Nanobody variants against a Vibrionaceae reactive intermediate/imine deaminase

The surface covered by this nanobody was a largely helical patch on a reactive intermediate/imine deaminase from Vibrionaceae, where hydrophobic side chains lay among charged and polar ones. All structures and outcomes described here were computed rather than measured, and real binding may differ.

Target sequence: MKVDVVFADSAPKAVGCYCHMAVIGNTGYISGQLPLDPISMKIEGETAKEQAIQSLNNLQAILNENGLSKESVAKTVIYLKYISDFSEVNEIYSSFFGSHTPARSCFSVQALPMNALVEIEAIVAI

Starting nanobody: QWQLVESGGGLVQAGGSLRLSCTASGFTVSKYVMGWYRQTAGNEREWVAFIFNSGSTNYADSVKGRFTISRDNAKNTVYLQMNSLKPEDTAVYYCAALDFDSDNLWHWGQGTPVTVSS

Backbone model:
């Protein structure tokens, strides 16, 4: 079974040795979405909640370009610089998914690329 | 179809108070993250406050303790109570609704100007 790689035009450009989504069988693995503005390629937002808005919007762009919806998301991982930001990020996350409840892991890390406060990855059904 | 209409702006002396209102149509405010932003000439819009779906609230440091965001679900209206106003609060205030299904992400009102005189 071969792995197909996918790039999305309206998400922040994949800089380096990765793609926006890798597909094997009926499963898509979406790269962690930093809160980058896709035009400026800079971190959008000063707070974790503002950055979560941008990270989720970038995830939405990848879903849309691949004919998928939020309901296709089976699992998410939320990476936080500070665990104290969880409650505010969760408010944004809940607004994004509405009644859909993917499996979820959330935890804090020592650092994220580009000094981001949040990064969000997803696994989807194709 | 979504509309946000702000009102309640005006001229006020430093130390005074104003209450801004934002009446929404086409959607239910309690189902979305609602917020206030403000903008001075030549600058980007600055976040002021959010009220989340849950009813929880969050504020920019510059307004914390002075401003209160609230909503009245029966009137489909969001408020910003602004107390102890300072000249640096002078701006055009915009009501905002976060909609991840929108091409533009945010729905904005037309804005209501607030001038705080020294």
């Amino acid at each position: 079974m071969k792995v197909d790689v996918v790039f999305a035009d309206s998400a922040p450009k994949a800089v380096g040795c990765y793609c926006h989504m890798a597909v094997i069988g009926n499963t898509g693995y979406i790269s962690g979405q930093l809160p980058l503005d896709p035009i400026s390629m800079k971190i959008e937002g000063e707070t974790a909640k503002e950055q979560a808005i941008q990270s989720l919007n970038n995830l939405q762009a990848i879903l849309n370009e691949n004919g998928l919806s939020k309901e296709s998301v089976a699992k998410t991982v939320i990476y936080l610089k500070y665990i104290s930001d969880f409650s505010e990020v969760n408010e944004i996350y809940s607004s994004f998914f509405g009644s859909h409840t993917p499996a979820r892991s959330c935890f804090s890390v020592q650092a994220l690329p580009m000094n981001a406060l949040v990064e969000i990855e997803a696994i989807v059904a194709i | 179809q979504w509309q946000l209409v702000e009102s309640g702006g005006g001229l006020v002396q430093a130390g005074g108070s104003l209450r801004l209102s934002c009446t929404a149509s086409g959607f239910t405010v309690s189902k979305y993250v609602m917020g206030w932003y403000r903008q001075t000439a030549g600058n980007e819009r600055e976040w002021v406050a959010f009220i989340f779906n849950s009813g929880s609230t969050n504020y920019a440091d510059s307004v914390k303790g002075r401003f209160t965001i609230s909503r009245d679900n029966a009137k489909n209206t969001v408020y910003l109570q602004m107390n102890s106003l300072k000249p640096e609060d002078t701006a055009v205030y915009y009501c905002a609704a976060l909609d991840f299904d929108s091409d533009n992400l945010w729905h904005w009102g037309q804005g209501t100007p607030v001038t705080v005189s020294s």

Residues are numbered sequentially along each chain, without an antibody numbering scheme. Of the nanobody's three binding loops, CDR2 and CDR3 made most of the initial contacts. Each mutant was built from, and compared with, the best design so far, called the reference.

Mutant 1. The edit N53→P replaced a CDR2 asparagine that rested against target S95. The predicted outcome for engagement of the target was essentially no change, and the edit was not kept. Proline found no steady partner, which suggested that the original contact mattered little.

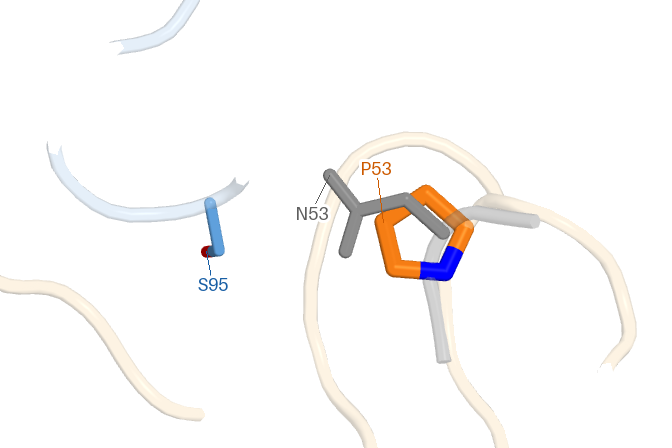
N53→P beside target S95, with the old side chain gray, the new one orange and the target blue. These views use one predicted model apiece and draw its polar contacts as dashes; some don't hold up in repeat predictions, and the text doesn't count them.

Mutant 2. In CDR3, F100→W enlarged a ring that lay against target I53, L56 and F96. The modelled interaction gained strength, and this mutant became the reference. Tryptophan retained those partners, reached target N57, I92 and S95, and hydrogen-bonded to S95 and, through its backbone, to target Q60. Its broader ring and added polar contacts probably outweighed the loss of a salt bridge between binder D101 and target K70.

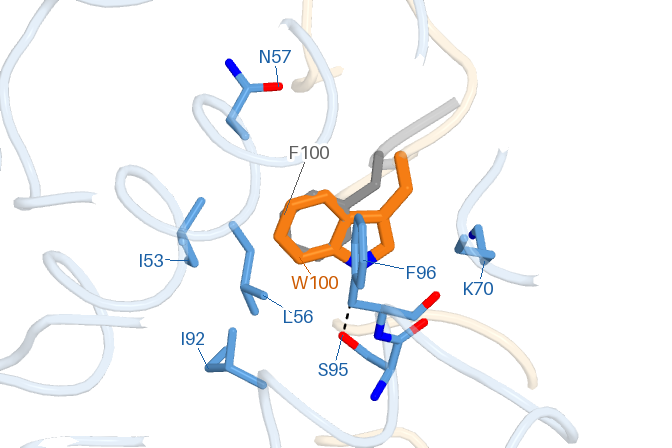
F100→W among target I53, L56, N57, I92, S95 and F96.

Mutant 3. D101→Y changed the adjacent CDR3 aspartate, which now only grazed target K70. The prediction placed this mutant far below the reference. Tyrosine hydrogen-bonded to K70, while binder N58 stopped packing against target E88. These small shifts did not explain so large a loss.

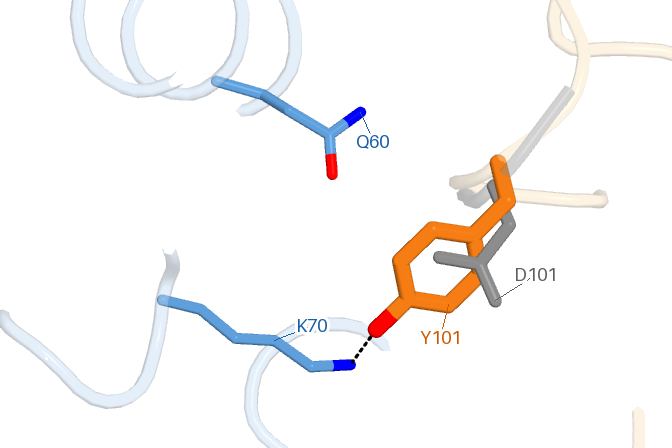
D101→Y with target Q60 and K70.

Mutant 4. L98→Y replaced a CDR3 leucine that leaned on target I53. With this edit, the modelled complex appeared far less stable than the reference. No reliable binding arrangement emerged, possibly because the long, rigid tyrosine could not fit the space that leucine had filled.

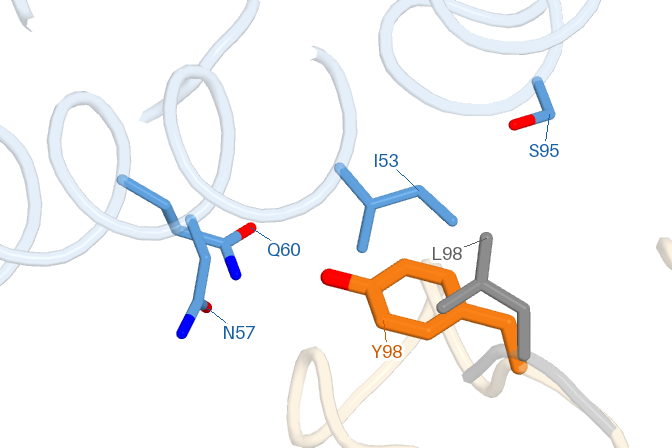
L98→Y laid onto the reference pose, near target I53, N57, Q60 and S95.

Mutant 5. W100→Y and L105→R together changed the CDR3 tryptophan on the target's hydrophobic patch and a leucine touching target I53 and N57. In predicted binding, the advantage went to the reference by a wide margin. The nanobody could not be placed with confidence. A smaller ring, a charge beside target I53, or both may have been responsible.

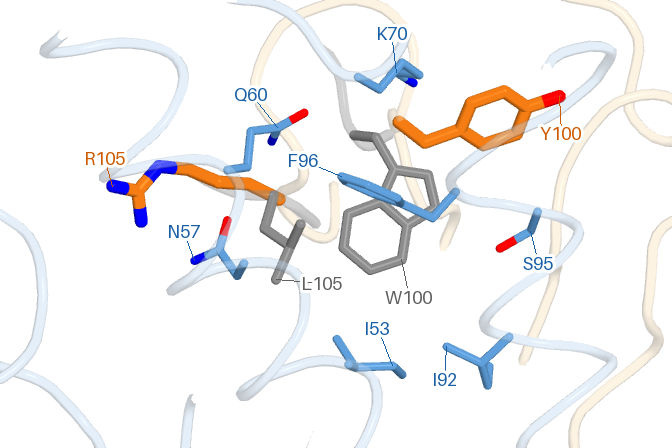
W100→Y and L105→R laid onto the reference pose, near target I53, N57, I92, S95 and F96.

Mutant 6. S56→G removed a CDR2 side chain that hydrogen-bonded to target E91. This made no appreciable difference to predicted binding, and the reference stood. Glycine had no lasting contact, and binder N58 lost its hold on target E88, so these polar links seemed dispensable in this setting.

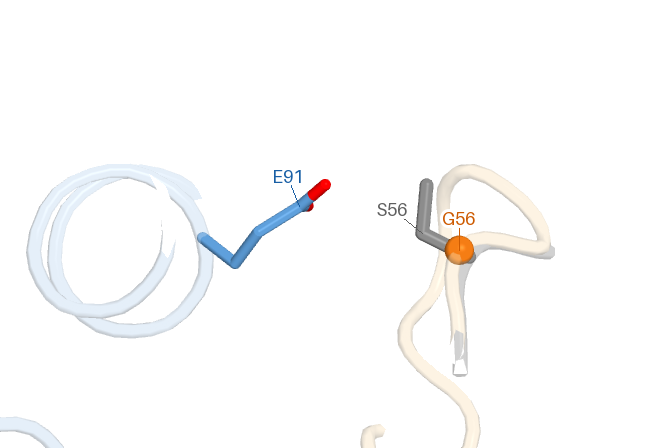
S56→G beside target E91.

Mutant 7. F50→P replaced a CDR2 ring lying against target K49 and I53, while W100→N replaced the CDR3 tryptophan on the hydrophobic patch. The computed outcome for engagement was a large loss, with no dependable pose. Asparagine probably covered the patch poorly, and proline may have distorted the backbone, but their effects could not be separated.

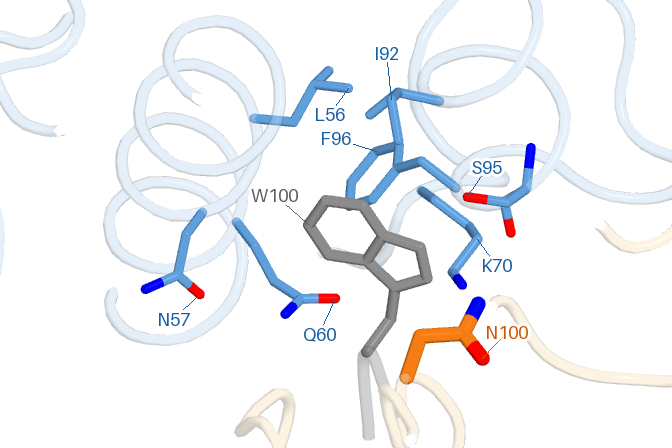
W100→N laid onto the reference pose, near target L56, N57, I92, S95 and F96.

Mutant 8. L105→T shortened the CDR3 leucine that touched target I53 and N57. The predicted interaction lost much of its strength against the reference. Threonine hydrogen-bonded to N57 but no longer reached I53, and binder D101 regained its salt bridge with target K70. The polar gains apparently could not replace leucine's nonpolar bulk.

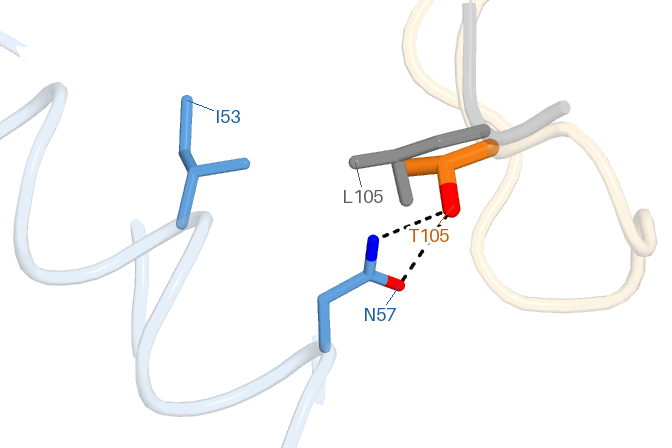
L105→T with target I53 and N57.

Mutant 9. F50→D removed the CDR2 ring from target K49 and I53, and D101→W enlarged the CDR3 residue that brushed target K70. The calculation put the pair far below the reference. Without a trustworthy pose, neither the new contacts nor each edit's share of the loss could be established.

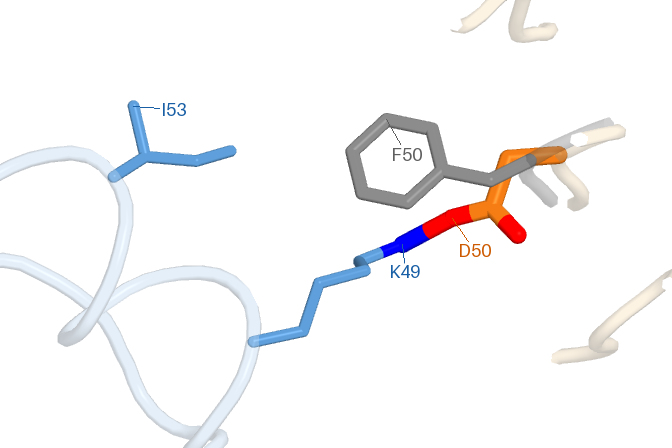
F50→D with target K49 and I53.

Mutant 10. In CDR1, V33→D put a charge in place of a valine that scarcely reached target S95. The computed complex appeared less stable than the reference. Aspartate hydrogen-bonded to S95 and binder F52 met target K49, but binder F50 parted from target I53 and binder N58 from target E88. The new charge may have unsettled the neighbouring CDR2.

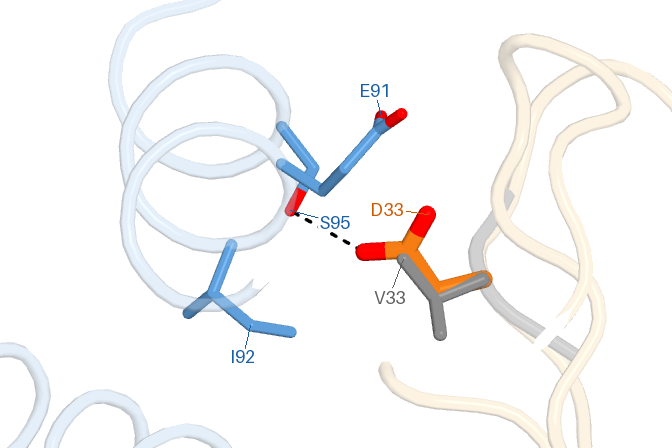
V33→D near target E91, I92 and S95.

Mutant 11. F52→I replaced a CDR2 ring resting on target E91 and I92, and D101→G removed the CDR3 side chain near target K70. The predicted advantage lay heavily with the reference, and the mutant's placement was uncertain. Lost aromatic packing and a more flexible CDR3 were both plausible causes.

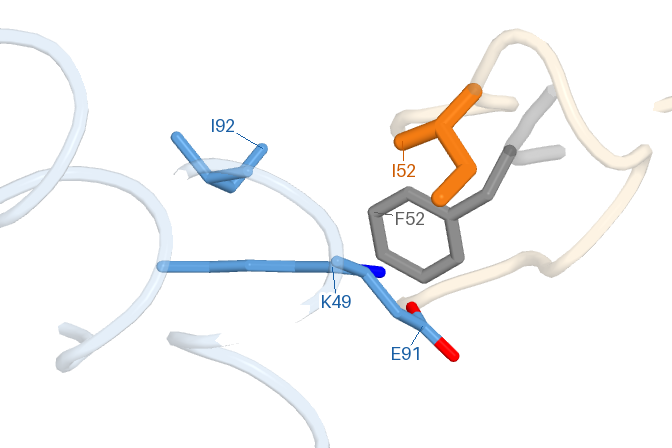
F52→I with target K49, E91 and I92.

Mutant 12. Within CDR2, F50→E replaced the ring against target K49 and I53, and S56→N replaced a serine bonded to target E91. The pair made predicted binding stronger, and both edits entered the reference. Binder E50 lay along K49 and formed a salt bridge with it, while binder N56 preserved the hydrogen bond to E91. There were costs: the glutamate approached the like-charged target E88, binder W47 and N58 lost contacts with K49, and binder F52 left target I92. The salt bridge was a plausible source of the gain, but neither edit was tested alone.

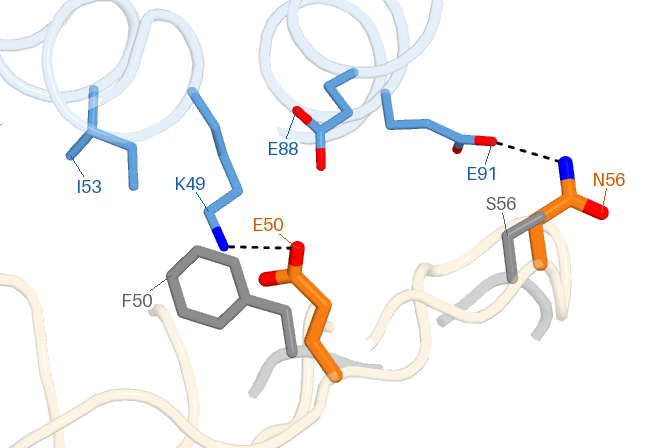
F50→E and S56→N with target K49, I53, E88 and E91.

Mutant 13. S54→P replaced another CDR2 serine that hydrogen-bonded to target E91. The expected outcome for engagement was a large loss. Proline made no stable contact, and binder N53 and W100 both stopped packing against target S95. Besides removing a hydroxyl, proline probably altered the turn of the loop.

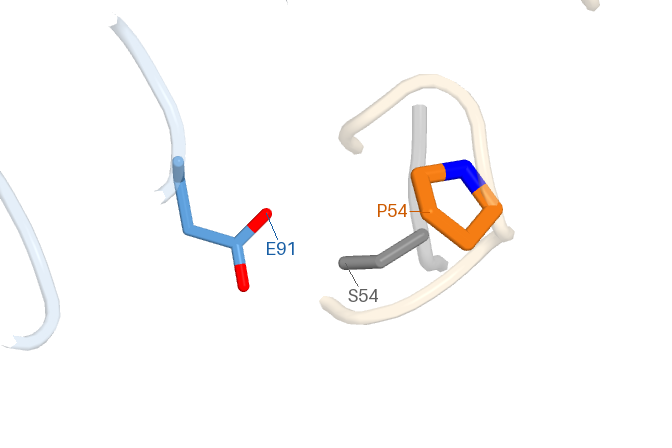
S54→P beside target E91.

Mutant 14. In CDR3, W100→F restored the smaller ring on the hydrophobic patch, and L105→G removed a side chain that now touched only target N57. The modelled interaction weakened sharply against the reference, leaving no convincing pose. Both edits may have contributed, since phenylalanine at 100 and a shorter residue at 105 had each been less favorable earlier.

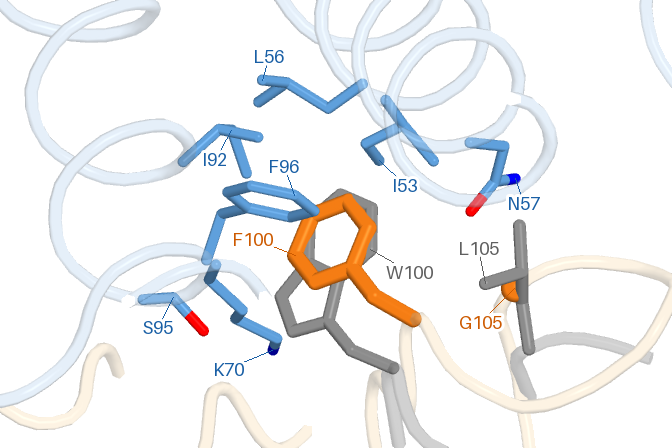
W100→F and L105→G laid onto the reference pose, near target I53, L56, N57, I92 and F96.

Mutant 15. N58→S shortened a CDR2 residue hydrogen-bonded to target E88, and D103→P changed a CDR3 residue with no steady target partner. The prediction placed the pair above the reference, and both were carried forward. Serine kept the bond to E88, while proline made no lasting contact. Binder W47 returned to target K49, binder F52 returned to target I92, and binder E50 no longer sat close to target E88. Serine may have let CDR2 settle better, or proline may have stiffened CDR3 usefully; the pairing left this open.

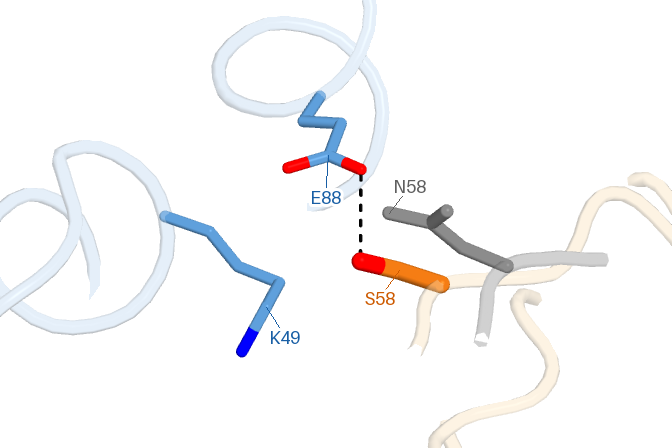
N58→S with target K49 and E88.

Mutant 16. F52→E put an acid in place of the CDR2 ring that contacted target K49, E91 and I92. Carrying this edit, the modelled complex appeared far less stable than the reference and had no well-defined arrangement. Glutamate probably sacrificed nonpolar packing while bringing a repelling charge toward target E91.

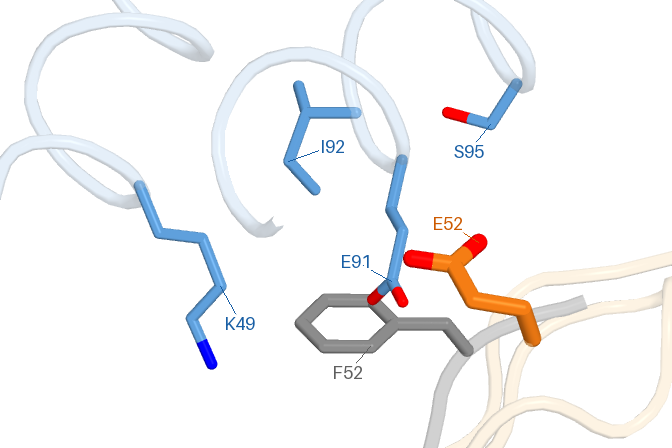
F52→E with target K49, E91, I92 and S95.

The best design overall was mutant 15, which carried F50→E, S56→N, N58→S, F100→W and D103→P. It was predicted to bind far better than the starting nanobody, with a confidently modelled interface.

Final nanobody: QWQLVESGGGLVQAGGSLRLSCTASGFTVSKYVMGWYRQTAGNEREWVAEIFNSGNTSYADSVKGRFTISRDNAKNTVYLQMNSLKPEDTAVYYCAALDWDSPNLWHWGQGTPVTVSS

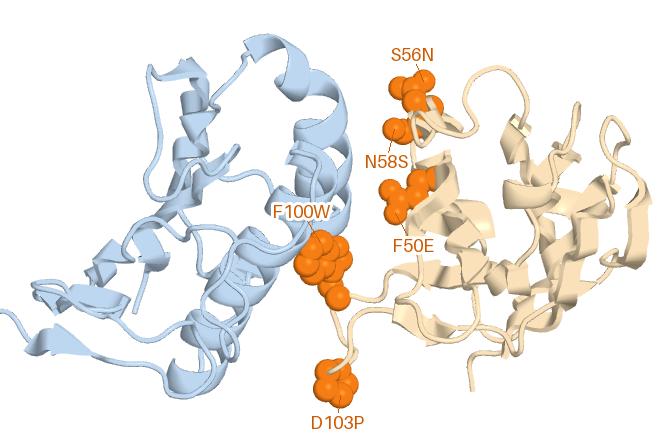
The whole final complex, with the target pale blue, the binder pale orange and the side chains that differ from the start as orange spheres.

The predictions favored a binder that covered the target's hydrophobic patch of I53, L56, I92 and F96 with a large aromatic side chain. Tryptophan at binder position 100 did this best among the residues tried, and also hydrogen-bonded to target S95. It was supported by leucines at binder positions 98 and 105, against target I53 and N57 respectively, and by phenylalanine at 52, against target K49, E91 and I92.

On the charged part of the site, the favored combination had binder E50 paired with target K49, which framework W47 also touched. Small neutral hydrogen-bonding residues at binder positions 54, 56 and 58 faced target E91 and E88, although the bond from 56 appeared expendable. The single edits that the predictions disfavored were tyrosine at binder position 98 or 101, threonine at 105, proline at 54, and an acid at 33 or 52. Several of these made a new hydrogen bond and still lost, so the predictions favored adding polar contacts while leaving the existing packing intact.